The target was a 3'-5' exonuclease domain-containing protein from Brassicaceae, with the sequence: MYRPPLYKLGGARIQTTVVYKSNNDPIDDIVQTFLSNAGNKKKIIGLRTERAQNERRKYQTALLQLCDGDHCLIVQVPEDKNLPHSLFNFLNLPDFSFVGIGINKTLANLENEIGLTCSNAVEVGSSSWDLLNKTEKKCRIVRKFVSVTKPTSAISQDWKYLFFPNQIELATANCLLCIQNWEHAHGYKLIDSRRLFVFFSFFV

The starting binder was a nanobody (VHH), numbered sequentially along its chain: EVQLQASGGGLVQAGGSLRLSCAASRSLSSIISAGWYRQAPGKQRELVASISSSGITLYPDSVKGRFAISRDNAENTVYLQMNSLKPEDTAVYYCNTLDSRARQFWGQGTQVTVSS

Structure prediction before any mutation:
């Protein structure tokens, strides 16, 4: 019997599936979960990557995250870059919108590095998160939404390894932010002044 | 599917040391990481130490330099060496493991009480 990780992030409840290198069997099942989520009426999928340096000091994509607001898939990119066909097909479905912060650069990197394309991508920020904060301040805001102690070493934020539960929670939260930015921009859940005030209070 | 047995808690004076043990019912070679968490009355459970399958460790600032996590794959056991203990370290200590499917398994708590 599984006890899948469930993260409470800013009022959202996200069930996260992690696919480590050399074990991509769950990807097909989670893609089906995304396809069959009746609660995602707008067919919006948050898309994010995390990058890490390889042995040659060159940044490359280490993680790919997809989130529909109920489920999150975190894929650790394997060394051979071999990912299931179902993931490639999903990213190119015309009915779904894949939303991300800095998504054009993210997709350029994914195409160059692993040949992965996305047909229907939507940019959702140069948000105040990107303009006001580097990674440190962004991580601080996300930590306020989570109940897990912040990792205190540089290794815990090194996405090459994905060894610790708080890294998984942070990667989930980072992907969820893409959906929240889309909702803010499109009024799906109208952003009132209290929500905007809370975000600016943390930056200033 | 993984059973964890934590032991080694007790009463100790401030400045003292304790060593906690967490015995696993399955091989530690199948896990991604193991860790120790603690919970004081009225507080949230917090990370104290984690160790990866490759031996990479993680500590919060509150215990760094005083606590050391290690593991013995032959004995399927994870250890927490706690030195220079303070009254603020008083809590129930829990061990956990993270497996290759990112599932978490938790042991029963062991009480640590630091008097002064």
């Amino acid at each position: 019997m599984y006890r899948p990780p469930l993260y409470k992030l800013g009022g959202a409840r996200i069930q996260t599936t992690v696919v480590y290198k050399s074990n991509n069997d769950p990807i097909d099942d989670i893609v089906q979960t995304f396809l069959s989520n009746a609660g995602n009426k707008k067919k919006i999928i948050g898309l994010r990557t995390e990058r890490a340096q390889n042995e040659r000091r060159k940044y490359q994509t280490a993680l790919l995250q997809l989130c529909d607001g109920d489920h999150c898939l975190i894929v650790q990119v394997p060394e051979d870059k071999n990912l299931p066909h179902s993931l490639f097909n999903f990213l190119n479905l015309p009915d779904f919108s894949f939303v991300g912060i800095g998504i054009n650069k993210t997709l350029a990197n994914l195409e160059n590095e692993i040949g992965l394309t996305c047909s229907n991508a939507v940019e959702v920020g140069s948000s105040s998160w990107d303009l006001l904060n580097k990674t440190e301040k962004k991580c601080r805001i996300v930590r306020k939404f989570v109940s897990v102690t912040k990792p205190t070493s540089a290794i815990s934020q090194d996405w090459k390894y994905l060894f610790f539960p708080n890294q998984i929670e942070l990667a989930t939260a980072n992907c969820l932010l893409c959906i929240q930015n889309w909702e803010h921009a499109h009024g799906y859940k109208l952003i009132d002044s209290r929500r905007l005030f809370v975000f600016f209070s943390f930056f200033v | 599917e993984v059973q964890l047995q934590a032991s080694g808690g007790g009463l100790v004076q401030a400045g003292g040391s304790l060593r906690l043990s967490c015995a696993a019912s399955r091989s530690l070679s199948s896990i991604i990481s193991a860790g120790w968490y603690r919970q004081a009355p009225g507080k949230q459970r917090e990370l104290v130490a984690s160790i990866s399958s490759s031996g990479i460790t993680l500590y919060p600032d509150s215990v760094k330099g005083r606590f050391a996590i290690s593991r013995d794959n032959a004995e399927n056991t994870v250890y927490l060496q706690m030195n220079s203990l303070k009254p603020e370290d008083t809590a129930v200590y829990y061990c956990n493991t993270l497996d290759s499917r990112a599932r978490q398994f938790w042991g029963q708590g062991t009480q640590v009480t630091v008097s002064s």

All structures and effects on binding were computed predictions, and none was measured.

The first variant carried S33F in CDR1 of the binder, where the serine hydrogen-bonded to the backbone of target F163. The mutation lowered predicted affinity relative to the starting design, which remained the current lead. The variant could not be placed reliably on the target. Phenylalanine has no hydroxyl to make that bond, and its ring was probably too large to sit so near the target backbone.

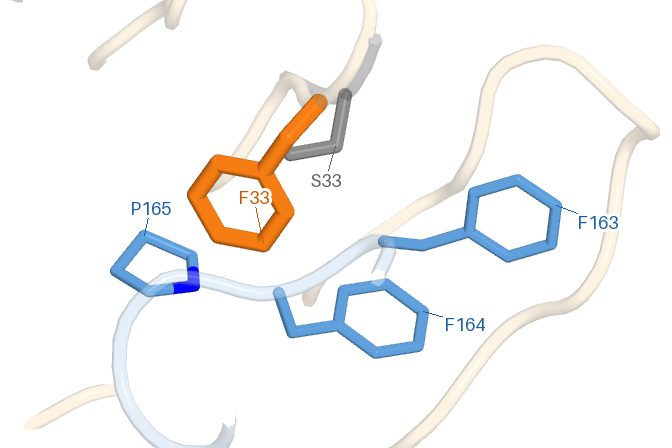
S33F laid onto the earlier design's pose, with the old side chain in gray, the new one in orange and target F163, F164 and P165 in blue. Only one of the repeated predictions is pictured each time, with dashes for its possible hydrogen bonds; the text follows the consensus of the predictions, so the two can differ.

I56F replaced a CDR2 isoleucine that packed against target I155, Y161 and F163. The binder was predicted to underperform the current lead, and no dependable pose emerged. Although this patch is hydrophobic, a rigid ring may have fitted it less well than a compact, branched side chain.

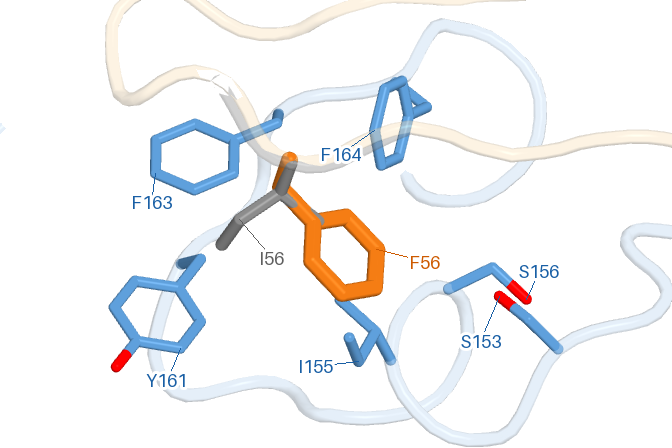
I56F laid onto the earlier design's pose, near target I155, Y161, F163 and F164.

S54W put tryptophan in place of a CDR2 serine that only grazed target F163. The predicted effect on affinity was detrimental. The binding geometry became uncertain, so the cause was unclear, but the edge of the interface may have lacked room for an indole ring.

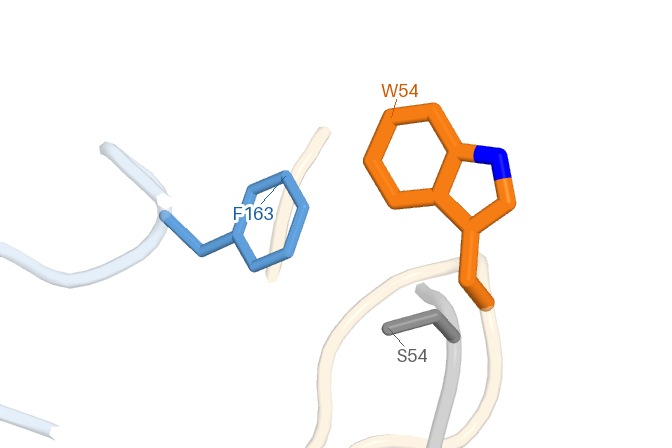
S54W beside target F163.

L98M altered a CDR3 leucine that rested on target F163, P165 and I168. According to the structural model, the mutation increased binding, and this variant became the current lead. M98 kept those partners and also reached F164, while binder I32 lost its packing on F163. The longer, unbranched methionine probably adapted better to this nonpolar surface.

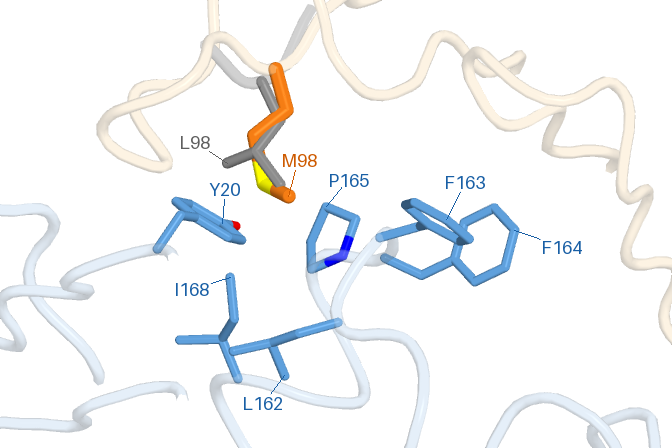
L98M among target F163, F164, P165 and I168.

R103H exchanged a CDR3 arginine that lay against target Y2. The variant was predicted to bind about as well as the current lead and was not retained. H103 packed on both Y2 and P5, and the even result suggested that the arginine's positive charge was dispensable.

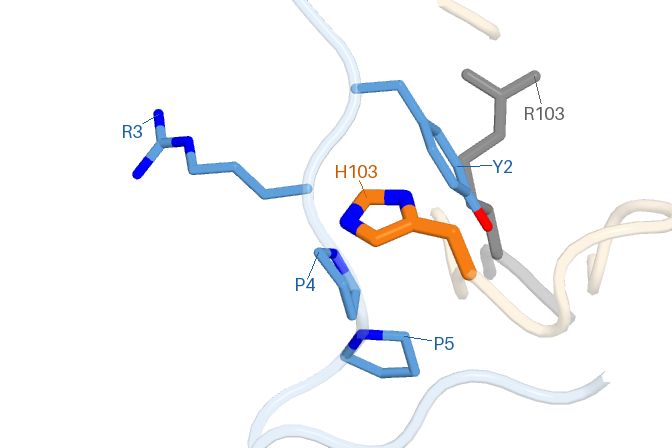
R103H alongside target Y2, R3, P4 and P5.

The next variant combined I32L in CDR1, S54T in CDR2 and R103H in CDR3. I32 had packed on target Y20, S54 had brushed F163, and R103 had packed on Y2. With these mutations, the modelled binder appeared to bind more tightly, and all three joined M98 in the current lead. Each new residue kept its predecessor's partner, so the contacts did not explain the gain. R103H alone had been neutral, which hinted at a subtler fit of L32 or T54, or at a joint effect, but no single mutation could be credited.

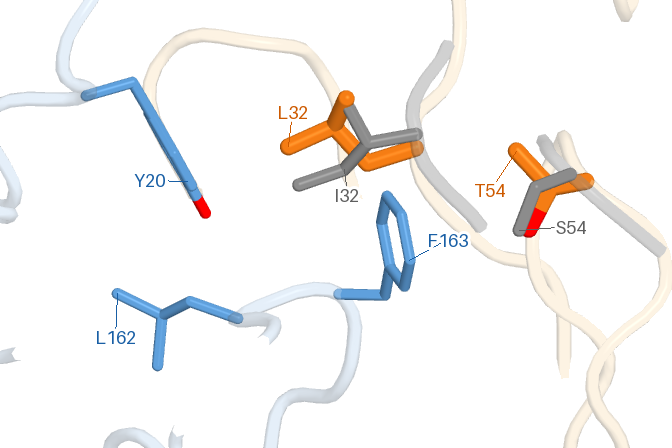
I32L and S54T with target Y20, L162 and F163.

Y59R changed a CDR2 tyrosine that had no persistent contact with the target. The mutation left predicted affinity essentially unchanged and was not kept. R59 made only glancing contact with target A154, probably too peripheral to matter.

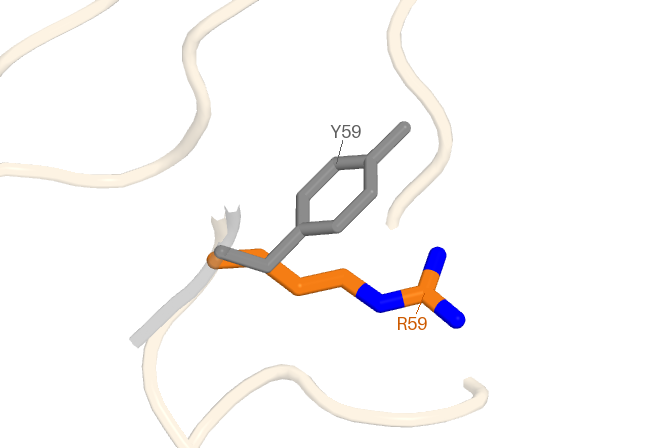
Y59R, with no target residue close enough to be drawn.

S50R and L58I in CDR2 were tested together with A102G in CDR3. S50 had packed on target F164, L58 on I155 and F164, and A102 on V18. The binder was predicted to underperform the current lead by a wide margin. R50 lay against F164 and P165, and binder H103 gained P5, but I58 retained only I155, and G102 merely skimmed P5, Y7, Y20 and I168. A bulky charge beside a hydrophobic patch, the lost packing and a more flexible CDR3 could each have contributed.

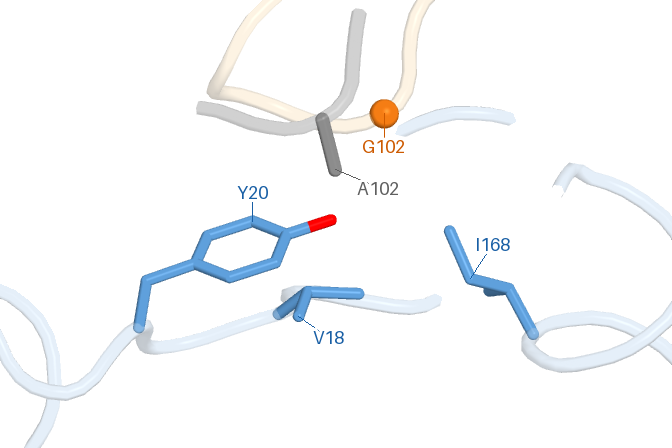
A102G near target V18, Y20 and I168.

S52Q lengthened a CDR2 serine that sat against target F163 and F164. The computed effect on affinity was strongly detrimental, and the variant had no well-defined position on the target. The space beside the two rings probably accommodated serine but not the longer, polar glutamine.

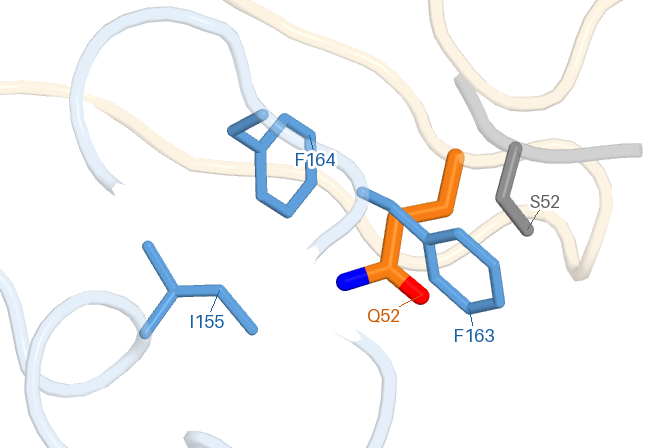
S52Q with target I155, F163 and F164.

A102V enlarged the CDR3 alanine that contacted target V18. In the structural model, the mutation increased binding, and it was carried into the current lead. V102 packed on P5, Y7, V18 and I168, and its backbone hydrogen-bonded to Y7. Elsewhere, binder T54 gained packing on F163 and H103 on P5, while M98 lost F163. The added methyl groups seemed to fill a hydrophobic hollow that alanine had left partly empty.

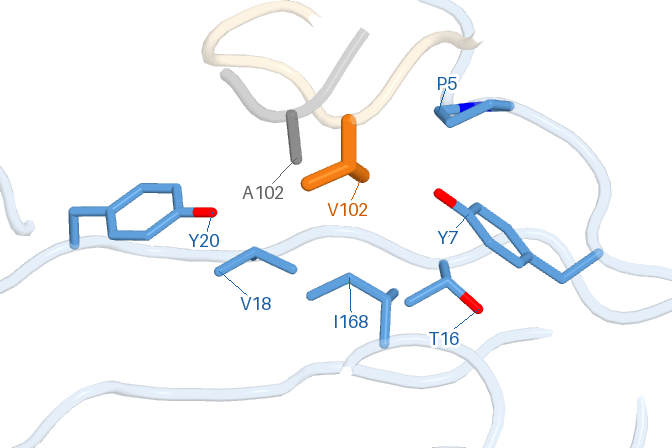
A102V among target P5, Y7, V18 and I168.

S33I replaced the CDR1 serine, which now packed on target F164 as well as hydrogen-bonding to the F163 backbone. The variant was expected to bind far less avidly than the current lead, and no trustworthy complex was obtained. Like phenylalanine, isoleucine removed the hydroxyl and added bulk, so either change may have been responsible.

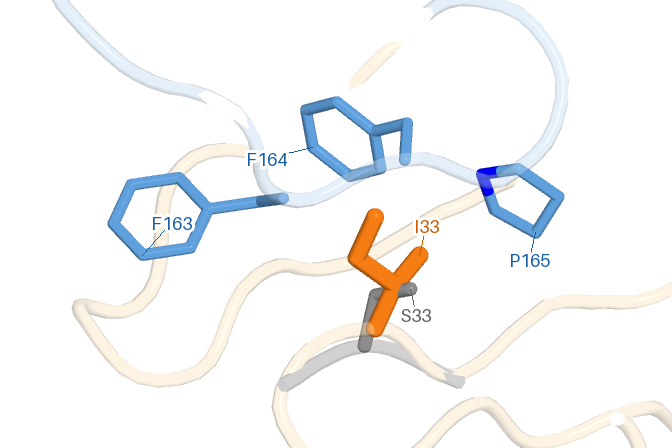
S33I laid onto the earlier design's pose, beside target F163, F164 and P165.

I56V shortened the CDR2 isoleucine, which in the current lead contacted target Y161, F163 and F164. With this mutation, the modelled binder appeared to bind less tightly. V56 packed on I155 and F164 but no longer on Y161 or F163. Binder V102 also lost its packing on Y7, although H103 gained a hydrogen bond to the backbone of target R3. Since both phenylalanine and valine fared worse, isoleucine seemed well matched to this site in size and shape.

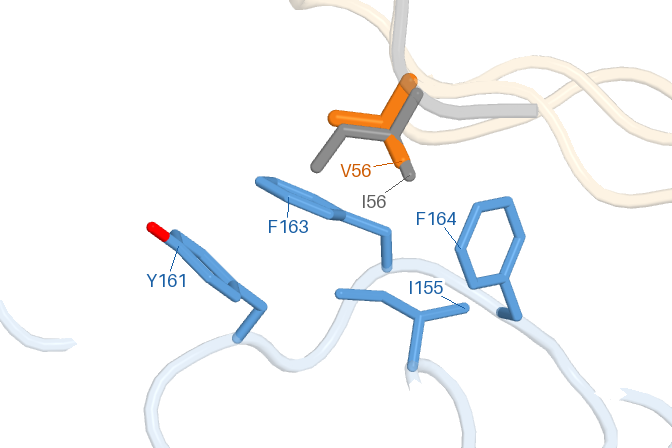
I56V with target I155, Y161, F163 and F164.

I31F changed a CDR1 residue that made no lasting contact with the target. Predicted affinity stayed about the same, and the mutation was not adopted. F31 likewise stayed clear of the target, which probably explained the tolerance. A new hydrogen bond from the backbone of binder R101 to target Y2 brought no evident benefit.

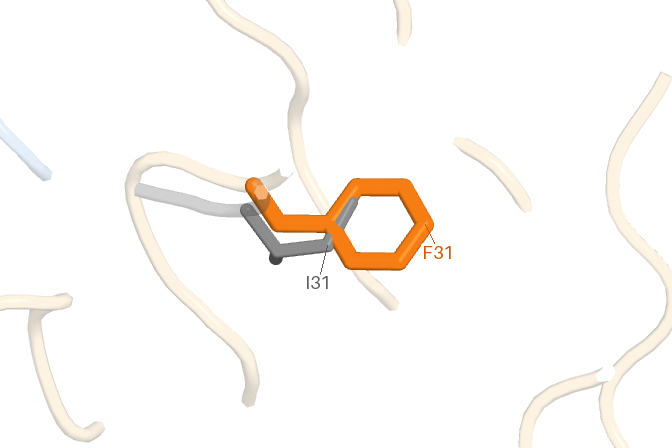
I31F, with no target residue near enough to be shown.

S100N altered a CDR3 serine that lightly touched target Y20. The binder was predicted to perform like the current lead, which stayed in place. N100 remained at the fringe of Y20, while binder V102 gained packing on that residue. One small polar side chain apparently served as well as another here.

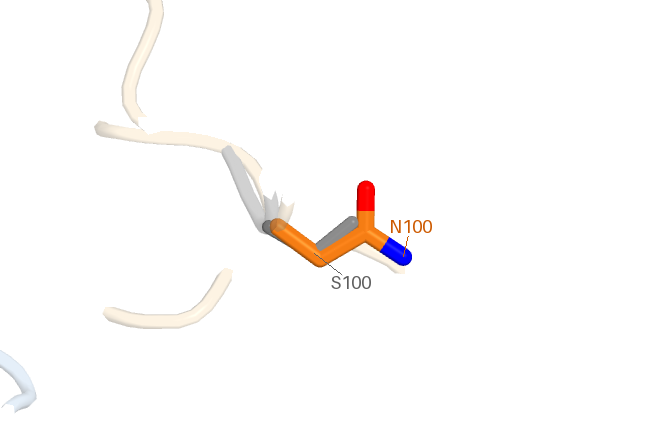
S100N, with no target residue within drawing range.

S53D introduced a negative charge at a CDR2 serine in marginal contact with target F163. The predicted effect on affinity was detrimental. D53 still only grazed F163, and the neighbouring binder residue T54 lost its packing on that ring. A carboxylate is costly to desolvate beside a nonpolar surface and may have shifted the loop.

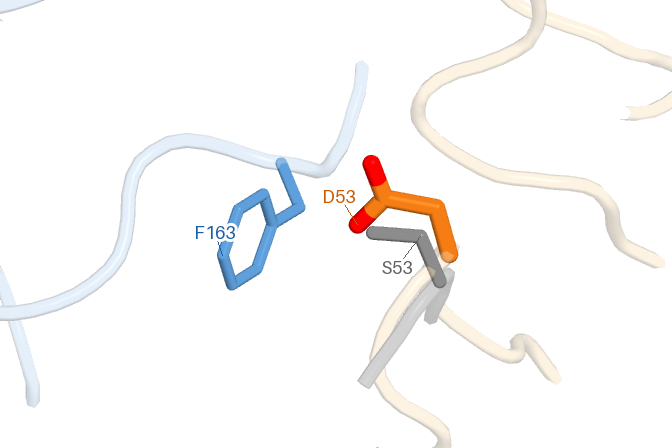
S53D next to target F163.

Y59F in CDR2 was combined with H103Q and Q104F in CDR3. Y59 had no stable target partner, whereas H103 packed on target P5 and Q104 on P165. The variant was expected to bind far less avidly than the current lead. F59 stayed off the target, Q103 packed on Y2 and hydrogen-bonded to the R3 backbone, and F104 lay against P5 and P165. The backbone of binder R101 also bonded to Y2. However, binder V102 lost both its packing and its hydrogen bond with Y7, and T54 lost F163. The new contacts may have drawn CDR3 out of a better arrangement, although the mutations' individual effects were not separated.

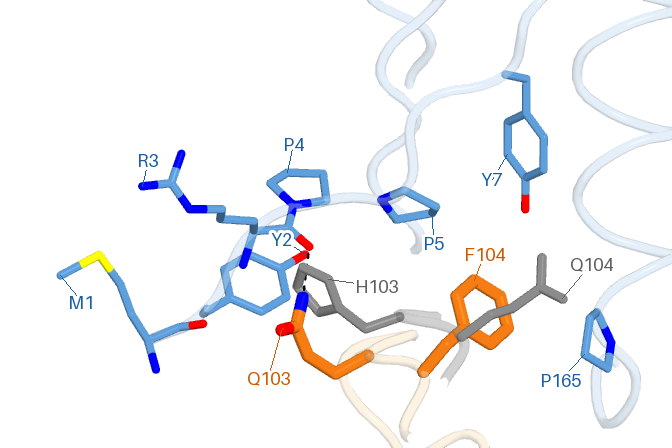
H103Q and Q104F with target Y2, R3, P5, Y7 and P165.

The best design overall carried I32L, S54T, L98M, A102V and R103H. It had a confidently modelled interface and was predicted to bind far better than the starting nanobody. Its sequence was: EVQLQASGGGLVQAGGSLRLSCAASRSLSSILSAGWYRQAPGKQRELVASISSTGITLYPDSVKGRFAISRDNAENTVYLQMNSLKPEDTAVYYCNTMDSRVHQFWGQGTQVTVSS

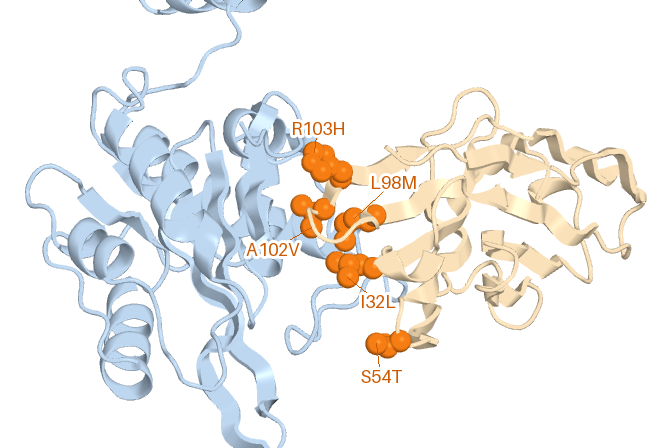
The final complex, with the target in pale blue, the binder in pale orange and the side chains that differ from the start as orange spheres.

Taken together, the predictions favored a binder that fitted closely around target F163 and F164 with CDR1 and CDR2, while CDR3 covered the adjoining hydrophobic surface. They favored serine at binder position 33, hydrogen-bonded to the F163 backbone, serine at 52 against the two rings, and isoleucine at 56 over a larger or smaller hydrophobe. S50, T54 and L58 completed this patch, although their individual contributions were less certain. In CDR3, the clearest preferences were for a flexible methionine at 98, against target F164, P165 and I168, and a compact valine at 102, among P5, Y7, V18 and I168. Around these, binder L32, R101, H103 and Q104 packed on target Y20, Y2, P5 and P165, respectively.

The predictions disfavored bulky replacements at binder positions 33, 52 and 54 and aspartate at 53. They also disfavored the combination of S50R, L58I and A102G, and that of Y59F, H103Q and Q104F. The single mutations at 31, 59 and 100, which had little or no target contact, made little difference. Overall, modest refinements of hydrophobic fit were favored, and new contacts with the target's N-terminal residues did not appear to compensate for lost packing on Y7 and F163.